The target was the octanoyltransferase of Polaromonas sp., with this sequence: MNMEIRHLGRVDYLPTYEAMQAFTLERTAATPNSLWICEHPPVYTQGLAGKIEHVLNPGDIPVVQTNRGGQVTYHGPGQVVAYPLIDLKQAGYYVKEYVYRIEEAVIRTLSHFGVTGHRVPGAPGIYVRLDDPFSHARLRPSPQPSPKGRGSSTPVLLPPLPGEGGGGGGPDPDPFHSLGKIAALGIKVSRHCTYHGVALNVAMDLEPFSRINPCGYAGLKTVDLRTIGVSVTWQEAADVLGQKLSSYLAP

The starting minibinder had this sequence: GFKKIEIEIAGIKVSFLVYEDEDPRQTKILKEYVEEFKKNVDKFKDQKFRKKVFEKYVKKLEKEGLEDAYPELLGLAEYLYILFRKYWNQ

This is the structural model for those sequences.
């Protein structure tokens, strides 16, 4: 089973979303998996969780309701957006493993540019330590392929955070302290076939993110590669992310 | 189409959407997760408790053959956690 990588360039969000839905509805067992890589004009997308109030002041930026999991996010110029369209049944792994593999692909993309990416339990996406973005801590091993069949005893696909252990008895410190979110993950799976995907922040206007996470209440900073001191083009980042996704999502 | 579900937990409004065409067992499991969060809001401050309950509901999806709804459960769990950080830190 081969994945075709398609570079769509700069495309409007809504037609691309509709095309993904159509692809997923119409695909058959003979349809090859595909990975779409693109860039969108400014848009807020609202997932299935959350309050519309977080986007009440969007200004001129359109707001699109979607059917992906998660809350609102922003796409705009300088963000690499990747949409893996995978039949998970044929790939031989389940949704939890799929999520883990996307996260690994992003972490490996960041590592290629010298950046150490982290997971945060309960908060999908990839984060960077703002006080130490280049620590080059040893990356975790690639995920093992799932055993055959549904309901396998696949090892835990929700990896622990750095510092996650059994011992946190007191009030939780802010788990997002000194972190910036550099990639957002939003997934939909229908009849074992995936759409939506992941967005990596390369060099963008980050101000629109501030309109959906009011300062001080959400506590989450958004960054891009440029903000943390890495100068790469959108195309360089897109090429690496595409290669890592193609590799890590393969059976 | 979408159907909006709104509830109040500890004085905070919680809102999420479900598709009307989705398997009703999926919607039931997501609602049960939110109800368990509501009944135990102060315990959800603790990371071990959150993980334990989240994994309980992942298993409920798996037992019904509804593994495809994992992203919906994950997104809802993330939403509730982020929304209630302020409440727990007062």
């Amino acid at each position: 089973m081969n994945m075709e990588i398609r570079h769509l360039g700069r495309v409007d969000y809504l037609p691309t979303y509709e095309a993904m839905q159509a692809f997923t509805l119409e695909r058959t067992a003979a349809t090859p998996n595909s990975l779409w890589i693109c860039e969108h004009p400014p848009v807020y997308t609202q997932g299935l969780a959350g309050k519309i109030e977080h986007v009440l002041n969007p200004g001129d930026i359109p707001v699109v309701q979607t059917n992906r999991g998660g809350q609102v996010t922003y796409h705009g110029p300088g963000q690499v957006v990747a949409y893996p369209l995978i039949d998970l049944k044929q790939a031989g792994y389940y949704v939890k493993e799929y999520v883990y593999r996307i996260e690994e692909a992003v972490i490996r993309t960041l590592s290629h540019f010298g950046v150490t990416g982290h997971r945060v339990p309960g908060a999908p996406g990839i984060y960077v330590r703002l006080d130490d973005p280049f620590s080059h801590a040893r990356l975790r091993p690639s995920p093992q392929p799932s055993p055959k069949g549904r309901g396998s005893s696949t090892p835990v696909l929700l990896p622990p955070l750095p510092g996650e252990g059994g011992g946190g008895g007191g009030p939780d410190p802010d788990p997002f302290h000194s972190l910036g979110k550099i990639a957002a993950l939003g997934i939909k799976v229908s009849r074992h076939c995936t759409y939506h995907g992941v967005a990596l922040n390369v060099a963008m206007d980050l101000e629109p993110f501030s309109r959906i996470n009011p300062c001080g209440y959400a506590g989450l900073k958004t960054v891009d590669l440029r903000t943390i001191g890495v100068s790469v083009t959108w195309q360089e980042a897109a090429d690496v992310l595409g290669q890592k996704l193609s590799s890590y999502l393969a059976p | 189409g979408f159907k909006k579900i709104e509830i109040e937990i500890a004085g905070i409004k919680v809102s999420f959407l479900v598709y009307e065409d989705e398997d009703p067992r999926q919607t039931k499991i997501l609602k049960e997760y939110v109800e368990e969060f509501k009944k135990n809001v102060d315990k959800f401050k603790d990371q071990k408790f959150r993980k334990k309950v989240f994994e309980k509901y992942v298993k409920k999806l798996e037992k019904e053959g509804l593994e495809d709804a994992y992203p919906e459960l994950l997104g809802l769990a993330e939403y509730l956690y982020i929304l209630f950080r302020k409440y727990w830190n007062q």

Nothing here was measured: all structures and all effects on binding were predicted by a model.

The first mutant carried E78R, in the binder's third helix, where Glu78 had rested against the target's Gly122, Ala123 and Pro124. With this mutation, predicted binding fell steeply, and the parent sequence was kept. The model could not place the mutant reliably. A longer, positive side chain probably suited this spot poorly, with target Lys181 nearby.

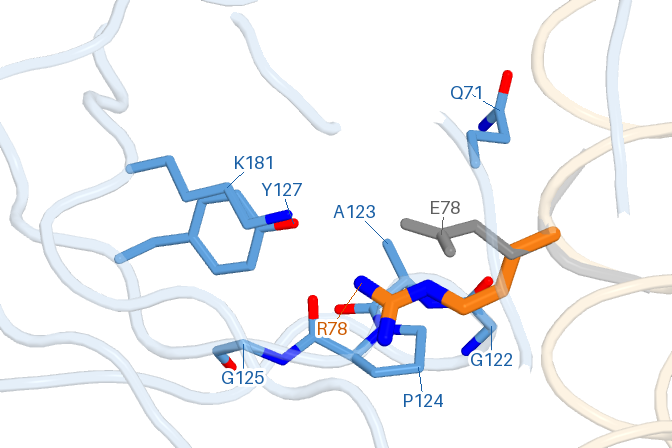
E78R overlaid on the parent's pose, with the old side chain gray, the new one orange, and target residues including Gly122, Pro124 and Lys181 blue. Dashes in these pictures mark polar contacts in a single prediction; the discussion ignores those that don't recur across predictions.

Y70A/L74I changed the same helix, where Tyr70 had covered target Val95, Lys96 and Val99, and Leu74 had met target Pro124. After these mutations, the computed affinity was far lower, and both were dropped. No dependable bound arrangement emerged. Losing the aromatic cover may have been responsible, though the branched isoleucine could also have fitted badly.

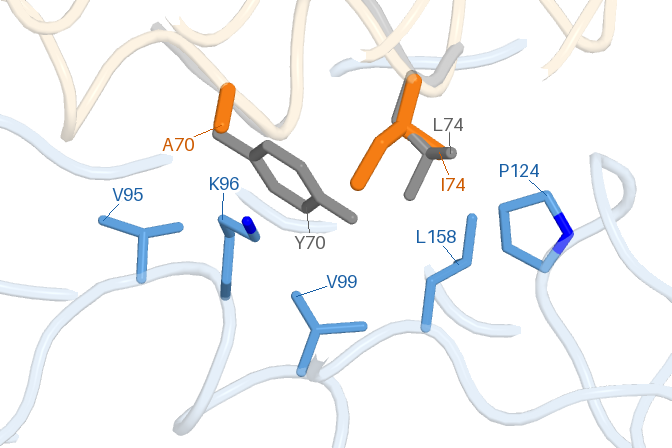
Y70A/L74I overlaid on the parent's pose, beside target Val95, Lys96, Val99 and Pro124.

In the binder's second helix, V58L replaced a valine that leaned on target Lys96. It was expected to improve binding, and this mutant became the parent sequence. Leu58 only grazed target Lys96 and Pro155, so its own contacts hardly explained the gain. Small adjustments elsewhere may have helped, as binder Leu74 reached target Gly122 and binder Leu83 reached target Cys215.

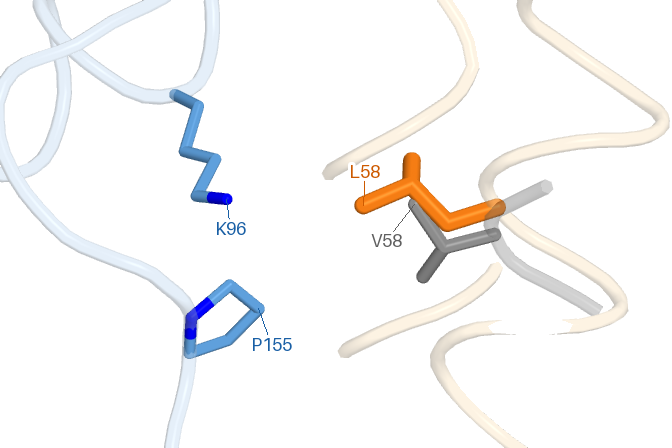
V58L with target Lys96 and Pro155.

Also in the second helix, Q47F replaced a glutamine that lay against target Leu158. In the model, this mutant behaved much like the parent sequence and was set aside. The phenylalanine met target Pro121 instead, apparently exchanging one loop contact for another of similar value.

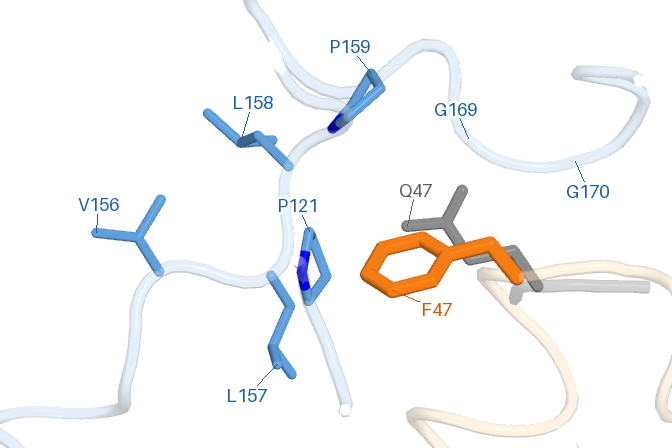
Q47F among target residues including Pro121 and Leu158.

Next came L17D/E72F. Leu17, on the binder's second strand, had shared a backbone hydrogen bond with target Leu48 and touched both Leu48 and Gln65, while Glu72, on its third helix, had formed a salt bridge with target Lys188. When both were mutated, predicted binding dropped sharply, so neither change was kept. Asp17 retained the backbone bond and paired with target Lys51, and Phe72 contacted target Leu48, Arg68, Gly69 and Lys188. However, the Lys188 salt bridge was gone, as was the backbone bond from binder Ser15 to target Gly50. Those losses, or a charge beside hydrophobic Leu48, plausibly outweighed the new contacts.

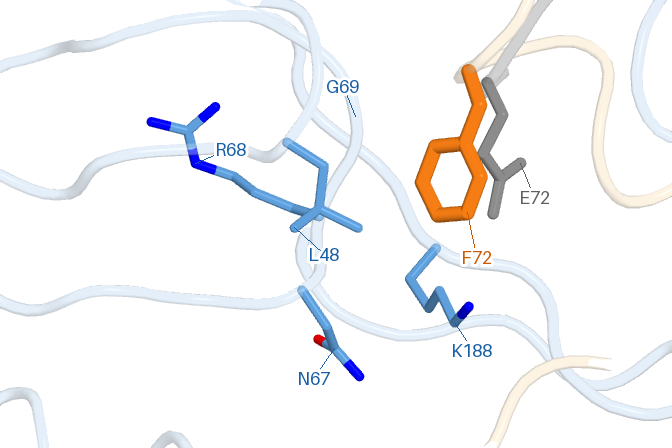
E72F with target Leu48, Arg68, Gly69 and Lys188.

F2M/A77L altered the binder's first strand, where Phe2 had spanned target Leu48, Gln65, Thr66 and Asn67, and its third helix, where Ala77 had no lasting partner. Afterward, the modelled affinity was about the same, and the parent sequence stayed. The binder shifted, with Met2 holding only Gln65 and Leu77 finding target Gly122. Gains along the helix may have offset losses at the strand.

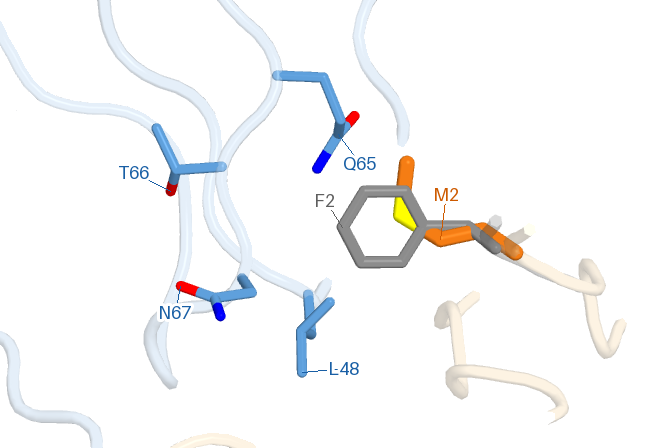
F2M with target Leu48, Gln65, Thr66 and Asn67.

K45E/N89D involved binder Lys45, in the first helix, which had brushed the target loop from Gly169 to Asp172, and binder Asn89, at the end of the third, which had touched Pro171 in that loop. The pair was expected to leave binding roughly unchanged and was not retained. Neither new residue kept a steady contact, suggesting that the old ones had contributed little.

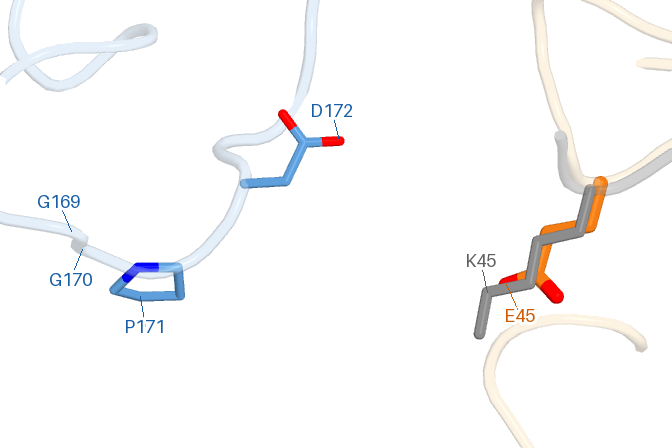
K45E and the target loop from Gly169 to Asp172.

Back on the binder's second strand, Y19E replaced a tyrosine that had no persistent target contact in the parent sequence. This mutant behaved as an improved binder in the prediction and became the new parent sequence. Glu19 hydrogen-bonded to target Asn67 and formed a salt bridge with target Lys188, which binder Glu22 gave up. The likely advantage was a carboxylate positioned to serve both polar partners.

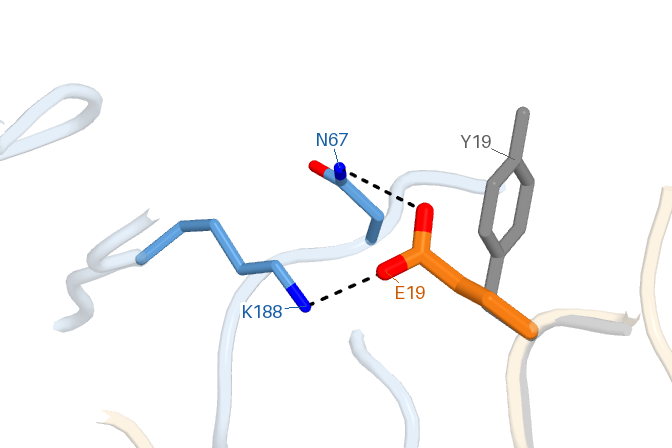
Y19E with target Asn67 and Lys188.

E19A/D68L changed that glutamate together with Asp68 of the binder's third helix, which had rested on target Val189 and hydrogen-bonded to the backbone of Arg191 and His192 and to the His192 side chain. With both mutations made, computed binding went far down, and they were discarded. The model found no convincing placement. Neither new side chain could form hydrogen bonds, so two polar anchors were probably lost, although their shares of the damage could not be separated.

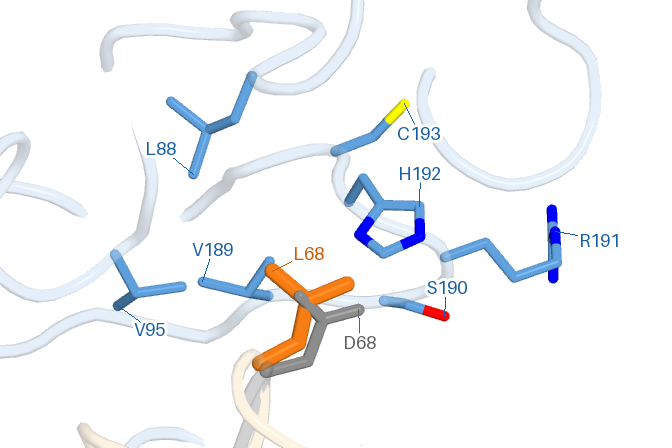
D68L overlaid on the parent's pose, near target Val189, Arg191 and His192.

In L58H/Y81L, binder Leu58 had only skimmed target Lys96, and Tyr81, in the binder's third helix, had sat on target Pro175. After the double mutation, predicted affinity was higher, and both changes entered the parent sequence. His58 settled against Lys96, Leu81 contacted target Phe176 as well as Pro175, and binder Glu78 gained a salt bridge to target Lys181. Leucine may have fitted that hydrophobic patch better than tyrosine, but neither mutation was tested alone.

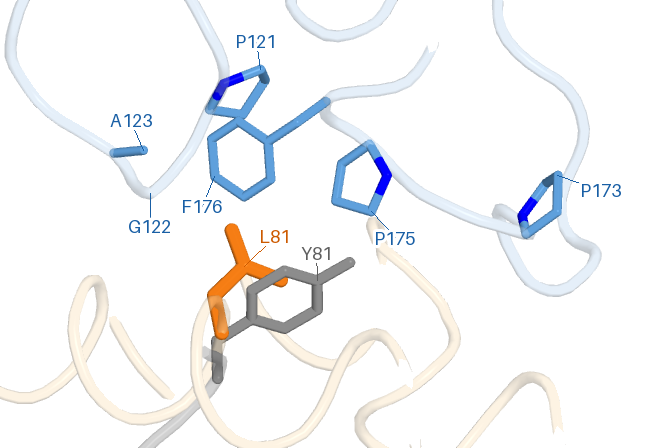
Y81L with target residues including Pro173, Pro175 and Phe176.

Further along the binder's third helix, L83Y replaced a leucine that touched target Pro214 and Cys215 and made a backbone hydrogen bond to Tyr217. It was expected to leave binding about as it was, and the leucine stayed. Tyr83 kept the packing and added target His54, while binder Tyr79 lost its hydrogen bond to that histidine, perhaps an even trade.

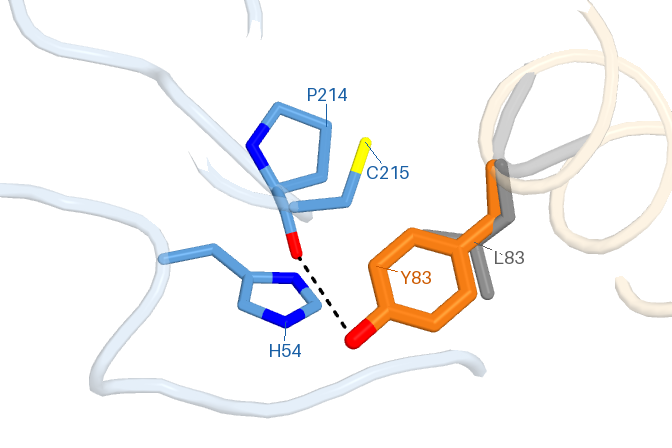
L83Y with target His54, Pro214 and Cys215.

G75F/L83E changed the same leucine along with binder Gly75, which had lain at the edge of contact with target Ala49 and Gly70. The mutant was modelled as equivalent to the parent sequence and was not taken forward. Phe75 reached target Gly69, Gly70, Pro124 and the stretch from Leu185 to Ile187, whereas Glu83 merely brushed target His54. The ring's added packing may have compensated for the missing leucine.

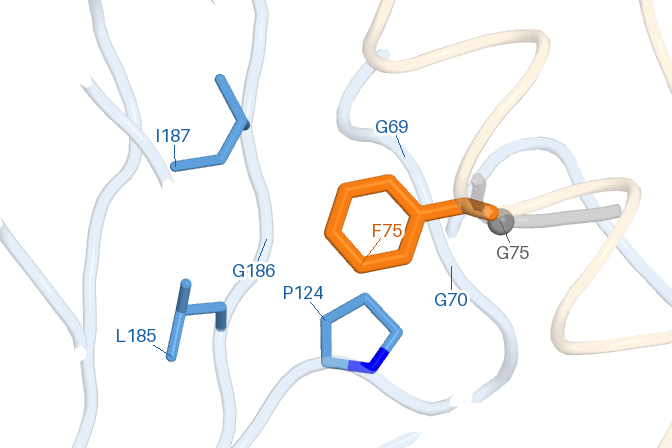
G75F with target Gly69, Gly70, Pro124 and Leu185 to Ile187.

I82L exchanged isomers in the binder's third helix, where Ile82 had contacted target Phe176 and Leu220. With this swap, predicted binding stayed put, and so did the parent sequence. Leu82 held only Phe176, and binder Arg85 lost its hydrogen bonds to the backbone of target Ala218 and Gly219. Hydrophobic contact with Phe176 was apparently enough here.

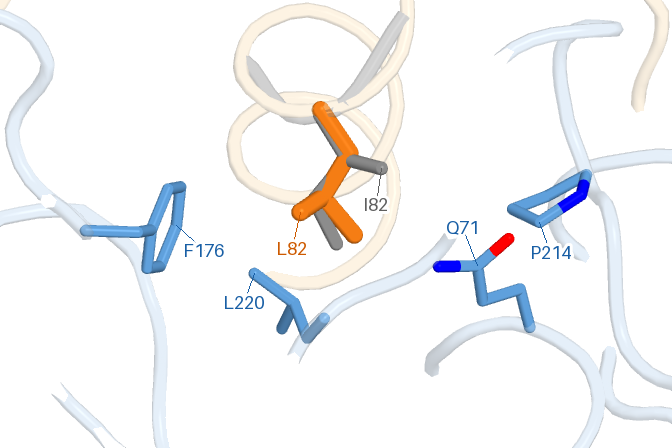
I82L with target Gln71, Phe176, Pro214 and Leu220.

Near the start of that helix, P71V replaced a proline nestled against target Val95 and Ile187. After the mutation, computed affinity was essentially the same, and the proline was retained. Val71 touched only Ile187, while binder Glu6 gained a salt bridge to target Lys51. Another small nonpolar residue seemed able to stand in for the ring.

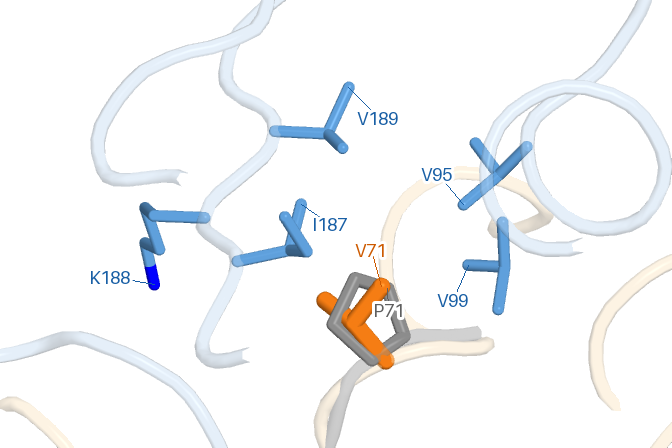
P71V with target residues including Val95 and Ile187.

N89Y replaced binder Asn89, which by then lay against target Pro173 and hydrogen-bonded to its backbone. The mutation was expected to make little difference to binding and was left out. Tyr89 preserved those interactions and extended to target Asp174 and Pro175. As with the earlier aspartate, the result suggested that little depended on this helix end.

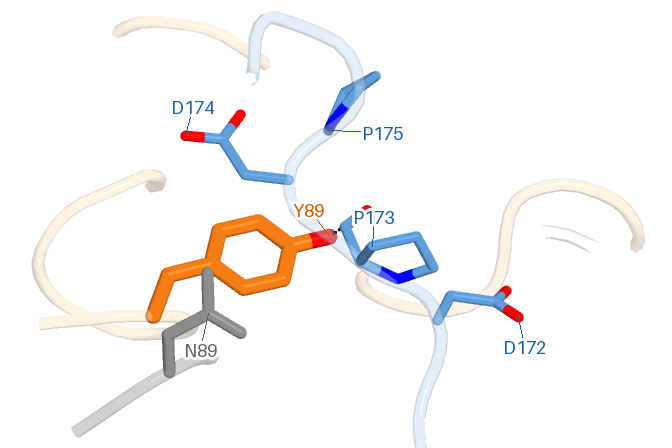
N89Y and the target loop from Asp172 to Pro175.

The best design overall was therefore the L58H/Y81L mutant, which differed from the start by Y19E/V58H/Y81L and was predicted to bind far better, with a confidently modelled interface. Its sequence was: GFKKIEIEIAGIKVSFLVEEDEDPRQTKILKEYVEEFKKNVDKFKDQKFRKKVFEKYHKKLEKEGLEDAYPELLGLAEYLLILFRKYWNQ

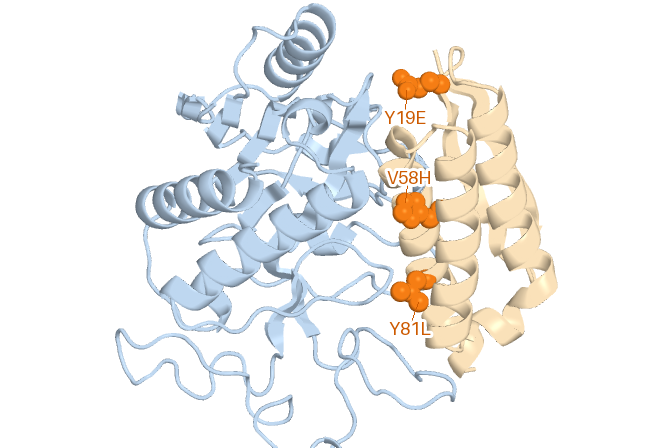
The final complex, with the target pale blue, the binder pale orange, and the Y19E/V58H/Y81L side chains as orange spheres.

Taken together, the predictions favored a binder with well-placed acidic side chains: Glu19 and Glu72 at target Lys188, Glu78 at target Lys181, and Asp68 at target Arg191 and His192. Around them, binder Ser15 and Leu17 made backbone bonds to target Gly50 and Leu48, binder Tyr70 covered target Val95 and Val99, and binder His58 met target Lys96. Nonpolar side chains at binder positions 81 and 82 suited the target's Pro175 and Phe176 patch.

Binder positions 47, 71, 83 and 89 tolerated the substitutions tried, and adding aromatic bulk brought no clear predicted gain. What the predictions warned against was a positive charge at position 78, and paired mutations that cut back Tyr70 or replaced the acidic anchors with nonpolar side chains.